A phenylalanine in a cysteine-bearing loop marks this site on transcription factor E from a Candidatus Woesearchaeota archaeon. Beside it lie short strands and a helical surface rich in charged side chains. The binder is a 67-residue helical minibinder. All structures and binding effects described here are computed, and none has been measured.

Target sequence: MTKKTSKRNRKVRRVKTGIQRLSSKLTQSIVSQSIGEEAMPVVEYLKGKRDISEFQIAKKIRAEVGFVRKMLYALQNHNLVTYFRKKDREKGWYISYWTFNQKGVPELALSIKRNRLQMLKERLKNEQKHEGLFYICPQFCSRMEFEKATEVDFRCPECGKPLQHQDNGKTIERIKENIMEMEQEKAVA

Starting binder: MSEEEKKLFEELLAIFRKHGITSLADFAEQYRSGKKFTEEEKELFYKQYGENGDYSFIMDVIEEARK

In silico complex, binder last:
Amino acid sequence: MTKKTSKRNRKVRRVKTGIQRLSSKLTQSIVSQSIGEEAMPVVEYLKGKRDISEFQIAKKIRAEVGFVRKMLYALQNHNLVTYFRKKDREKGWYISYWTFNQKGVPELALSIKRNRLQMLKERLKNEQKHEGLFYICPQFCSRMEFEKATEVDFRCPECGKPLQHQDNGKTIERIKENIMEMEQEKAVA
Amino acid sequence: MSEEEKKLFEELLAIFRKHGITSLADFAEQYRSGKKFTEEEKELFYKQYGENGDYSFIMDVIEEARK
Repeated sequence: MTKKTSKRNRKVRRVKTGIQRLSSKLTQSIVSQSIGEEAMPVVEYLKGKRDISEFQIAKKIRAEVGFVRKMLYALQNHNLVTYFRKKDREKGWYISYWTFNQKGVPELALSIKRNRLQMLKERLKNEQKHEGLFYICPQFCSRMEFEKATEVDFRCPECGKPLQHQDNGKTIERIKENIMEMEQEKAVA
Repeated sequence: MSEEEKKLFEELLAIFRKHGITSLADFAEQYRSGKKFTEEEKELFYKQYGENGDYSFIMDVIEEARK
């Protein structure tokens, strides 16, 4: 990491170093969650670099170019890389040059949070629609609302055991609490 | 979440990671087989997920275990 800040603040410890460490852990989590761990060698090689050819990436991580392209396109779909193409005068074909988009990481994290909030709100709506009317397999194989339970004669379709009534009051309160906590969260520092 | 709930969350998370559980289906299969969970772990699951259990709490633990 380069050290220079403004002249007035030469002795101030770099906030960028702390943010960069958080970004590294967040980046690994987000990439693994969104694409898979197999993309991490590409991401790790690209960090701190710019305009790297796909062939250089493949060579350095010792992977086939086709695999590298698949990973780069997946990263691009999540706005985690940018690229441009330039014609190689000696080879006569176009080469893609890639740069990791660090700003895309917090944007993707926000999108994941938004999607989780939406999922929680949909789950809450479903729980409230069937309040007090859930049935669960004692072996935890299935959980269903009353109408579905009648369709299976109150027997678990997986193991055949009789379904037990489950009060969903705690479930509803937990979902509401999770939504409230996520909605009052500020941007990550 | 209360301090007791935080402690329970971490206990369940540790168990789920120990056994590689990343879905409710995985949990149910391992619970039914009866061989991967200790009796203490089974009691913890029943206490949390049984008759008056918190289904959202278990789903939260599973989601965290996926990370």

Residues numbered above 100 belong to the target, and the rest to the binder. At the start, that phenylalanine, F140, is surrounded by F27, A28 and Y31 of binder helix 2 and Y49 of helix 3. Binder D54, Y55 and S56 lie along the target helix bearing K170, T171, R174 and I175, while E5 and D54 form salt bridges with R174. Each design is compared with the parent sequence, meaning the best one so far.

The first design, F57->Y, adds a hydroxyl to a helix 4 ring that only grazes target R174. Computed binding goes down, and no reliable bound arrangement emerges. So faint a contact does not explain the loss, though the hydroxyl may disturb the binder's own packing.

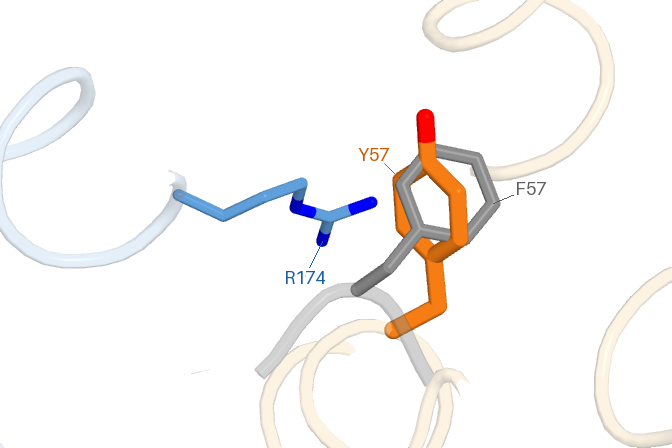
F57->Y near target R174, with the old side chain gray, the new one orange and target residues blue. In every panel, a dashed line is a polar contact in that particular model; the text counts only contacts that most of the models share.

A28->P/Y49->F/E51->A/N52->D alters two residues that rest on target F140, with Y49 also reaching I136, and two that brush the region around D167. Computed binding is essentially unchanged, and the parent sequence stays. The binder shifts: P28 meets E158, F49 keeps F140 and D52 lies against K170. Hydrogen bonds appear from G53 to T171 and from S56 to R123, but Y31 leaves Q139 and F140, so gains and losses may cancel.

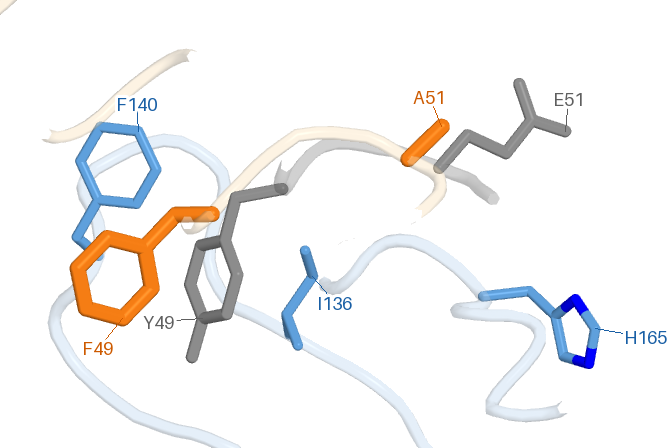
Y49->F and E51->A with target I136, F140 and H165.

In A28->D/Y49->K/E51->G/D60->N, positions 28 and 49 change again, as do the peripheral E51 and D60, which pairs with target R116 and hydrogen-bonds to N178. The design comes out behind in the prediction, with no dependable placement. Putting charges on both sides of the nonpolar F140 is a plausible cause, although the four substitutions cannot be separated.

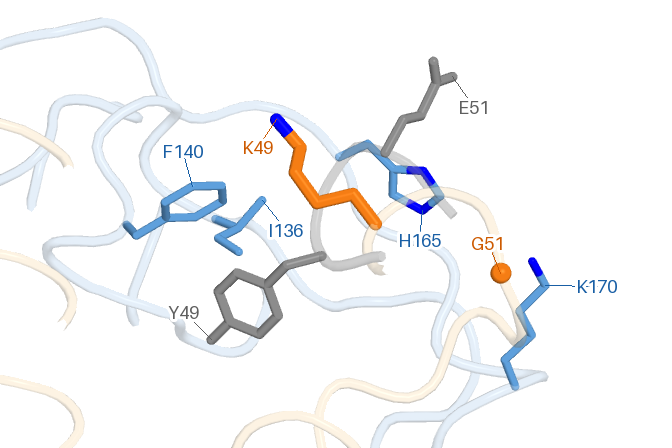
Y49->K and E51->G laid onto the parent's pose, near target I136, F140, H165 and K170.

E51->A/Y55->F/S56->K/D60->A trims E51 and D60 and changes the start of helix 4, where Y55 touches target R143 and T171, and S56 touches R174 and I175. A predicted loss follows, and the complex is poorly defined. Lysine at 56 would bring a long, positive side chain close to R174, which may cause both crowding and repulsion.

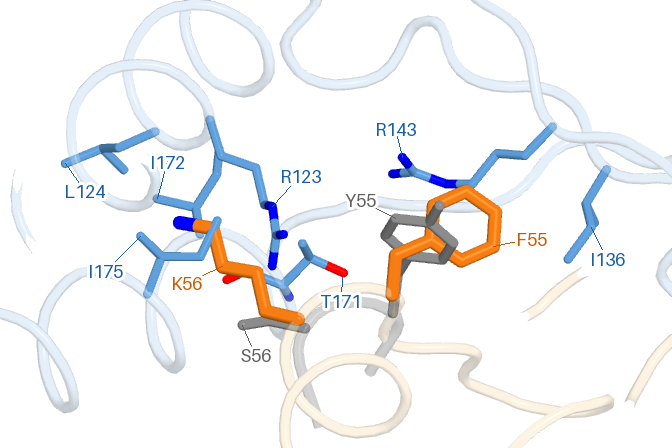
Y55->F and S56->K laid onto the parent's pose, among target residues including R123, R143, T171 and I175.

A28->S/D60->T gives a hydroxyl to the alanine against target F140 and replaces the aspartate that binds R116 and N178. Computed binding goes up, and this design becomes the parent sequence. S28 hydrogen-bonds to the backbone of Q139 and C141 while staying against F140, and G53 gains a backbone hydrogen bond to T171. T60 gives up the salt bridge and merely skims N178. Serine seems well sized to reach the loop's exposed backbone, but the credit belongs to the pair.

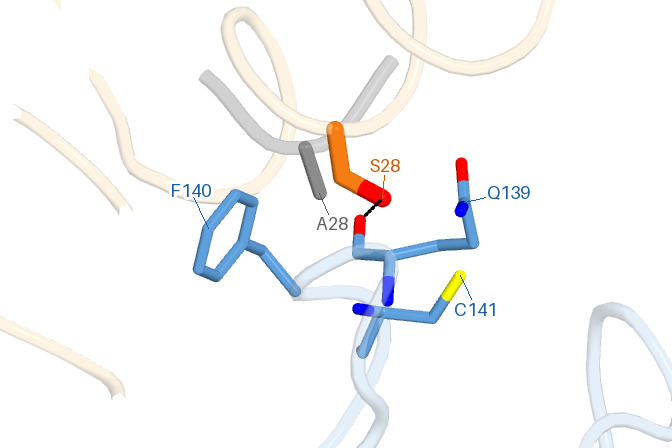
A28->S beside target Q139, F140 and C141.

Y49->F/D54->E/Y55->Q/T60->L changes the ring on target I136 and F140, the aspartate paired with R174, the tyrosine on R143 and the threonine near N178. The predicted loss is large, and no convincing complex forms. Glutamate keeps the charge at 54 but lengthens its reach, and glutamine removes a broad aromatic face at 55. Either could upset the fit along the target helix.

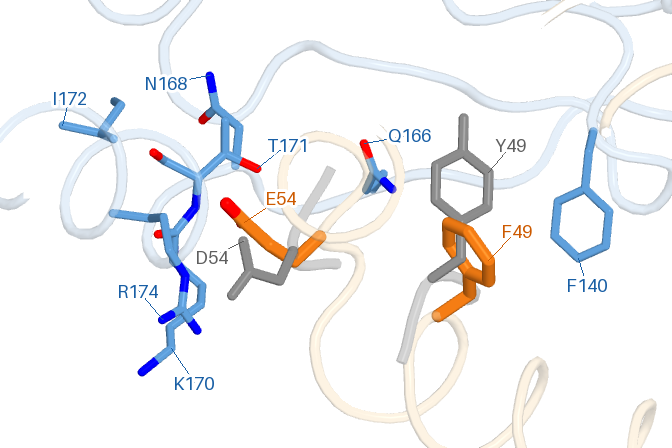
Y49->F and D54->E laid onto the parent's pose, near target F140, Q166, K170, T171 and R174.

With E5->W/Y55->Q, helix 1 gives up its salt bridge partner for target R174, and the ring against R143 is again replaced. Computed binding falls steeply, leaving the binder's position uncertain. Both designs with Q55 fare badly, which suggests a need for a ring there, although neither tests it alone.

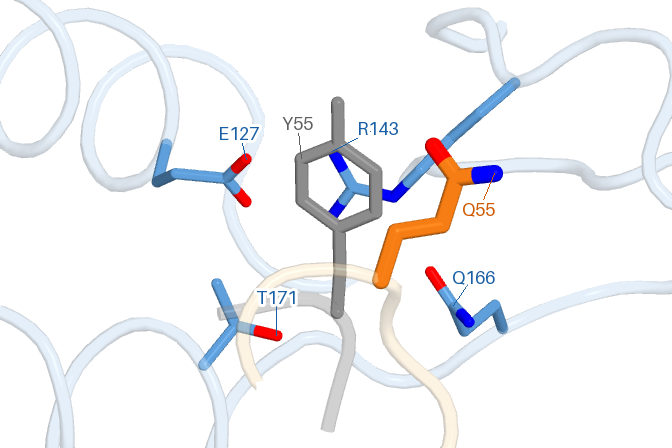
Y55->Q laid onto the parent's pose, with target E127, R143, Q166 and T171.

S28->T/D54->N adds a methyl group to the serine bonded to the target's Q139 and C141 backbone, and neutralizes the aspartate facing K170 and R174. This design comes out far behind in the prediction and lacks a trustworthy pose. Asparagine cannot form the salt bridge, and a branched threonine may fit poorly against the loop.

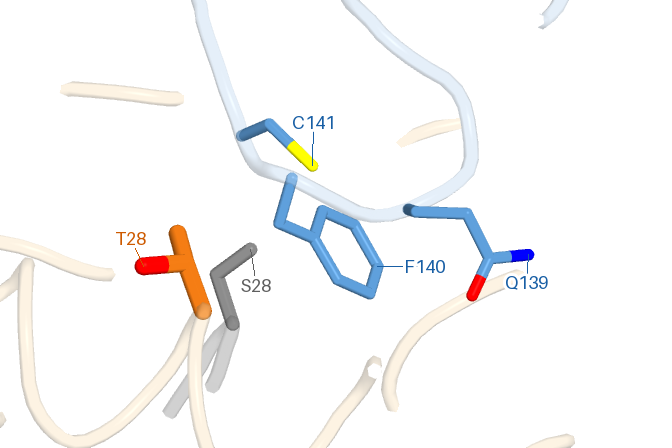
S28->T laid onto the parent's pose, beside target Q139, F140 and C141.

L24->A/R32->Y shortens a helix 2 leucine at the fringe of target F140 and replaces the arginine lying on C141. The result is a large predicted loss, with no settled binding mode. A rigid ring may not follow the loop as arginine does, or losing the leucine may loosen the binder's core.

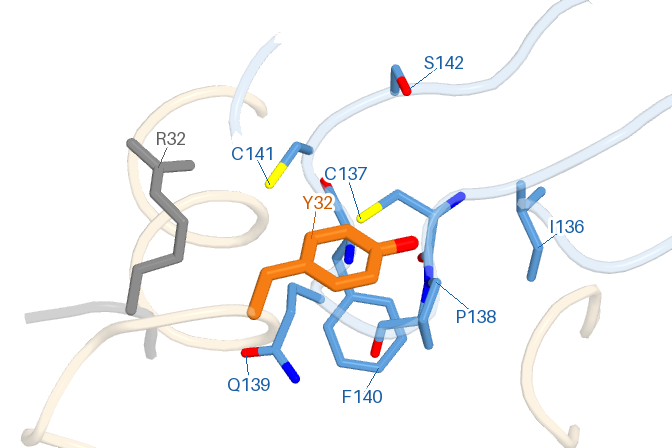
R32->Y laid onto the parent's pose, along the target stretch from I136 to S142.

Y49->F now appears alone, removing the hydroxyl from a residue that contacts target I136 and F140 and makes a backbone hydrogen bond to Q166. Computed binding goes up sharply, and the design is adopted as the parent sequence. F49 keeps F140 and Q166, and helix 3 adds hydrogen bonds from Y46 to Q164, G50 to Q166 and E51 to D167, the last between the two backbones. The E5 salt bridge and the S28 hydrogen bonds disappear. The smaller ring may let helix 3 settle closer in this setting, though earlier designs that combine it with other substitutions show no gain.

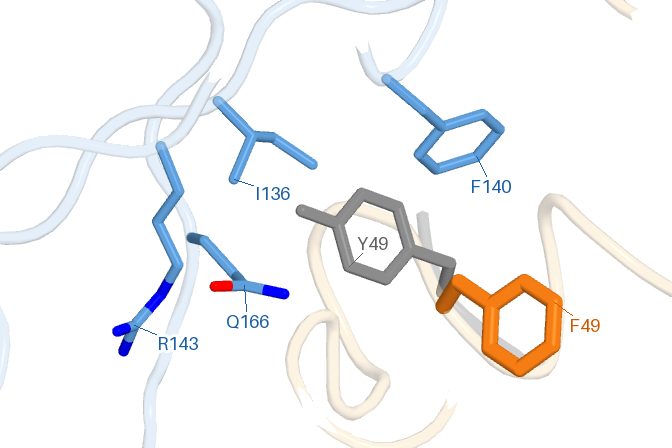
Y49->F with target I136, F140, R143 and Q166.

G50->V places a branched side chain on the helix 3 glycine whose backbone bonds to target Q166. Computed binding drops heavily, and the binder finds no reliable position. The close approach of this helix probably leaves no room for valine.

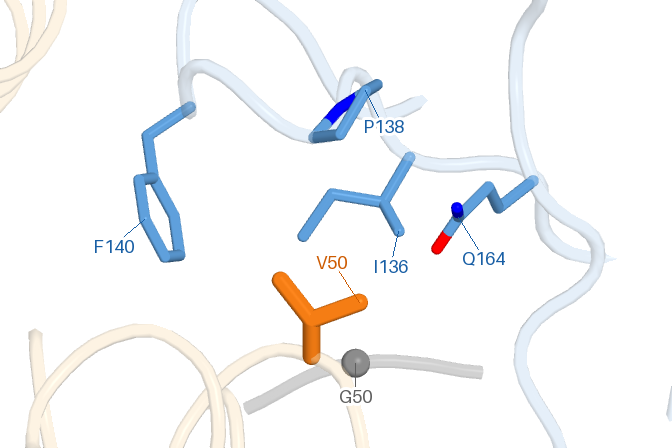
G50->V near target I136, P138, F140 and Q164.

F49->H exchanges the ring against target F140 for a smaller, polar one. It comes out far behind in the prediction, with no well-defined complex. Aromatic character alone appears insufficient, perhaps because histidine's nitrogens need polar partners that F140 cannot supply.

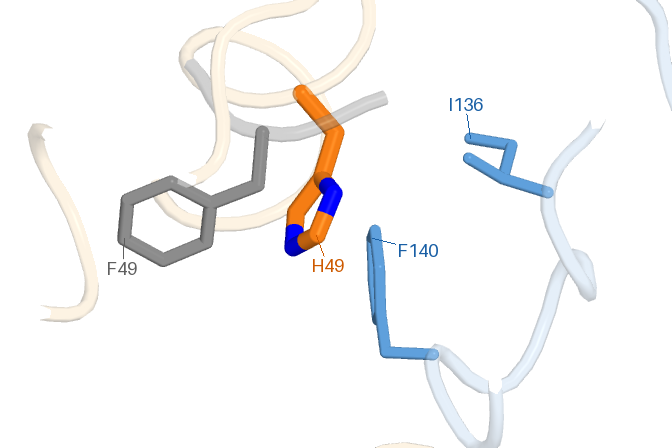
F49->H laid onto the parent's pose, next to target I136 and F140.

F49->N/D54->S removes that ring altogether and shortens the aspartate, which at this stage hydrogen-bonds to target T171 as well as pairing with R174. The prediction shows a large loss and no credible pose. The design probably gives up both nonpolar cover for F140 and charge pairing with R174, in unknown shares.

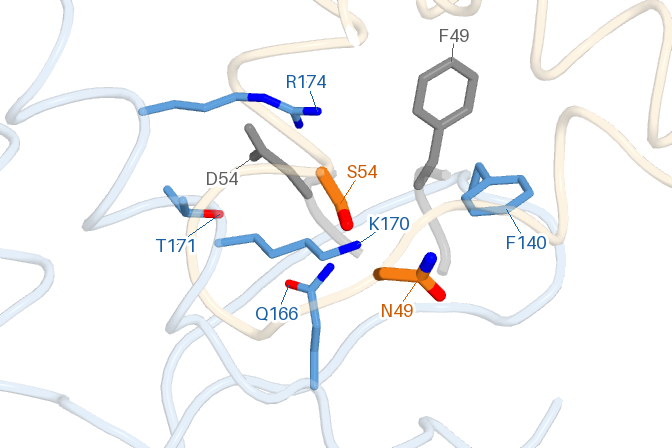
F49->N and D54->S laid onto the parent's pose, with target F140, Q166, K170, T171 and R174.

E51->A truncates a glutamate that meets target D167 backbone to backbone. Computed binding holds about level, and the parent sequence is retained. Alanine makes the same hydrogen bond, although the one from F49 to Q166 is lost. The glutamate side chain evidently adds little, as expected for a main-chain contact.

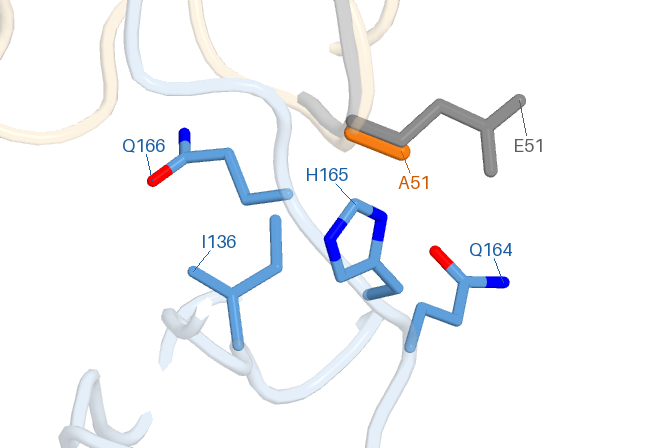
E51->A near target I136, Q164, H165 and Q166.

F45->Y/F57->M changes two phenylalanines, one at the edge of target F140 and the other against R174. Computed binding goes down markedly, and the placement becomes unreliable. These modest contacts hardly account for that, so the rings may also help hold the binder's helices together.

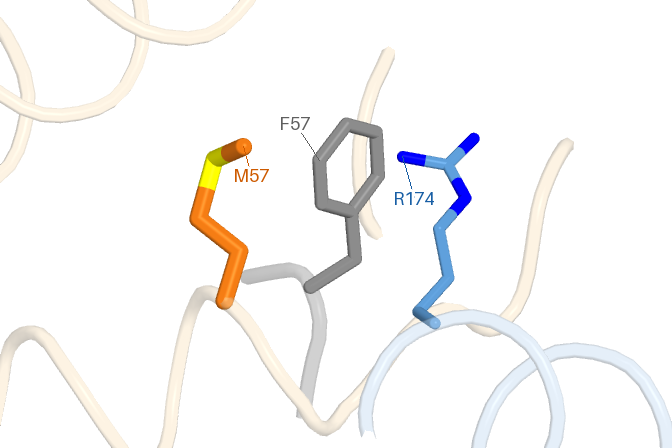
F57->M beside target R174.

F45->M/F49->Y replaces the ring at the edge of target F140 and restores the hydroxyl to the one lying directly on it. This is a large predicted loss. Y49 touches I136 and F140, but M45 has no lasting contact with the target. The E5 salt bridge and the bond from S28 to Q139 return, while the hydrogen bonds from Y46 to Q164 and E51 to D167 vanish. The pattern suggests that helix 3 slips from its closer seating, through either substitution or both.

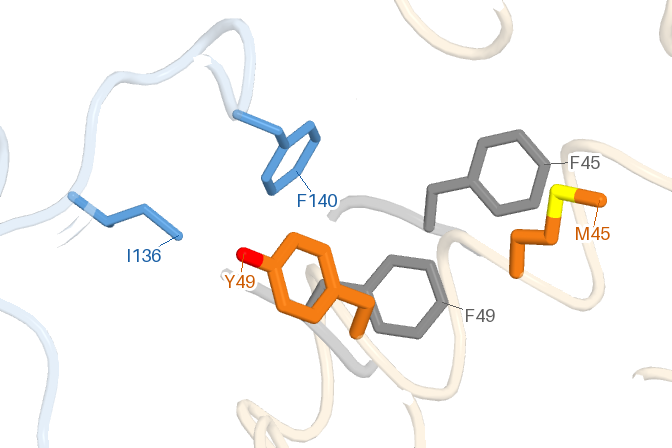
F45->M and F49->Y with target I136 and F140.

F49->Y/Y55->W/S56->A/K67->R combines the same reversal with three changes further along. Y55 currently lies against target I136, F140, S142 and R143 and bonds to the F140 backbone, S56 lightly touches R123 and T171, and K67 makes no stable contact. The design comes out ahead in the prediction and becomes the parent sequence. W55 lies against R123 and R143 with a backbone hydrogen bond to T171, and A56 fits against T171, R174 and I175. Y49 keeps F140 and Q166, while R67 stays off the target. The E5 salt bridge returns, M1 bonds to E181 and N52 meets K170, though the hydrogen bonds from Y46, E51 and D54 are lost. A broad indole suits arginine side chains and a methyl group suits I175, so these may make up for restoring the tyrosine, but no substitution is isolated.

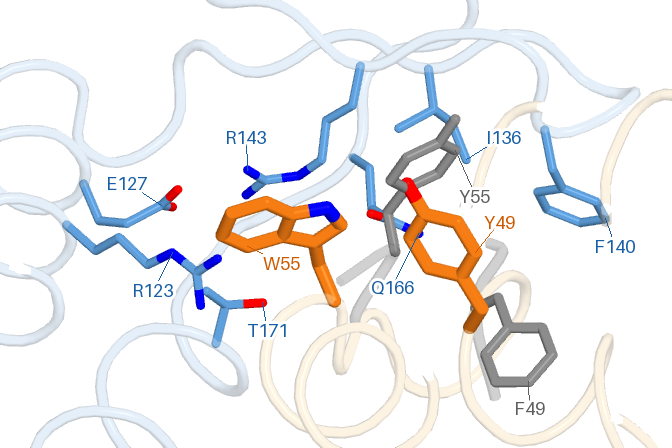
Y55->W and F49->Y among target residues including R123, F140, R143, Q166 and T171.

F27->D/R32->Q/Y49->W/E63->F alters two rings on target F140, the arginine along Q139 and C141, and a glutamate that forms salt bridges with R116 and R123. Computed binding goes down steeply, with no dependable complex. A charge beside F140, an oversized ring at 49 and the removal of the salt bridges could each contribute.

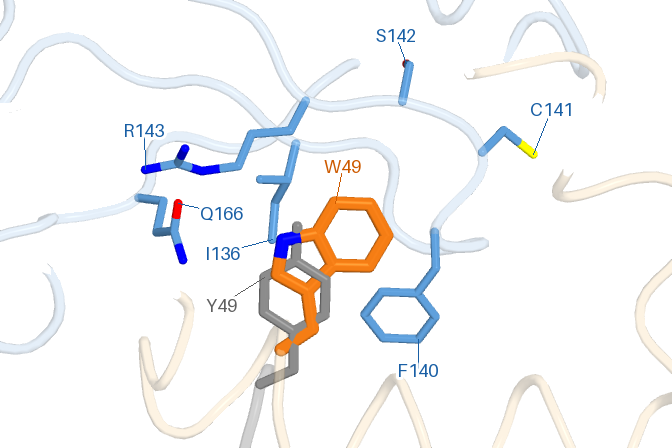
Y49->W with target residues including I136, F140, R143 and Q166.

The best design overall is therefore the one made by F49->Y/Y55->W/S56->A/K67->R. It differs from the start by A28->S/Y55->W/S56->A/D60->T/K67->R, comes out far ahead of it in the prediction, and has a confidently modelled interface.

Final binder: MSEEEKKLFEELLAIFRKHGITSLADFSEQYRSGKKFTEEEKELFYKQYGENGDWAFIMTVIEEARR

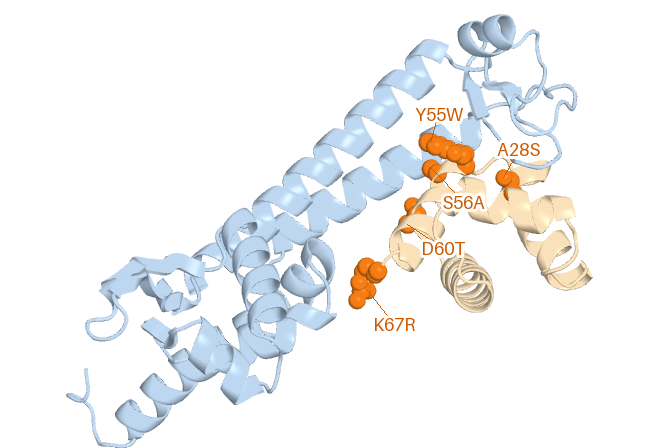
The final complex, with the target pale blue, the binder pale orange and side chains that differ from the start shown as orange spheres.

The predictions favor a binder that encloses target F140 in aromatic side chains, here F27, Y31, F45, Y46 and Y49, with a small residue at 28 and arginine at 32 along the adjoining loop. Position 49 takes phenylalanine or tyrosine depending on the surrounding sequence. Histidine there is a predicted loss by itself, while lysine, asparagine and tryptophan appear only in losing combinations. Helix 3 approaches Q166 through its backbone, which favors glycine over valine at 50, whereas 51 tolerates alanine.

Along the target's basic surface, the predictions favor a large aromatic at 55 between R123 and R143, a small side chain at 56 against T171 and I175, and acidic partners for the arginines: D54 and E5 for R174, and E63 for R116 and R123. The starting salt bridge from position 60 appears dispensable. The changes to avoid, judged mostly from combined substitutions, are charges beside F140, lysine at 56, glutamine at 55, and replacement of D54 or of the phenylalanines at 45 and 57.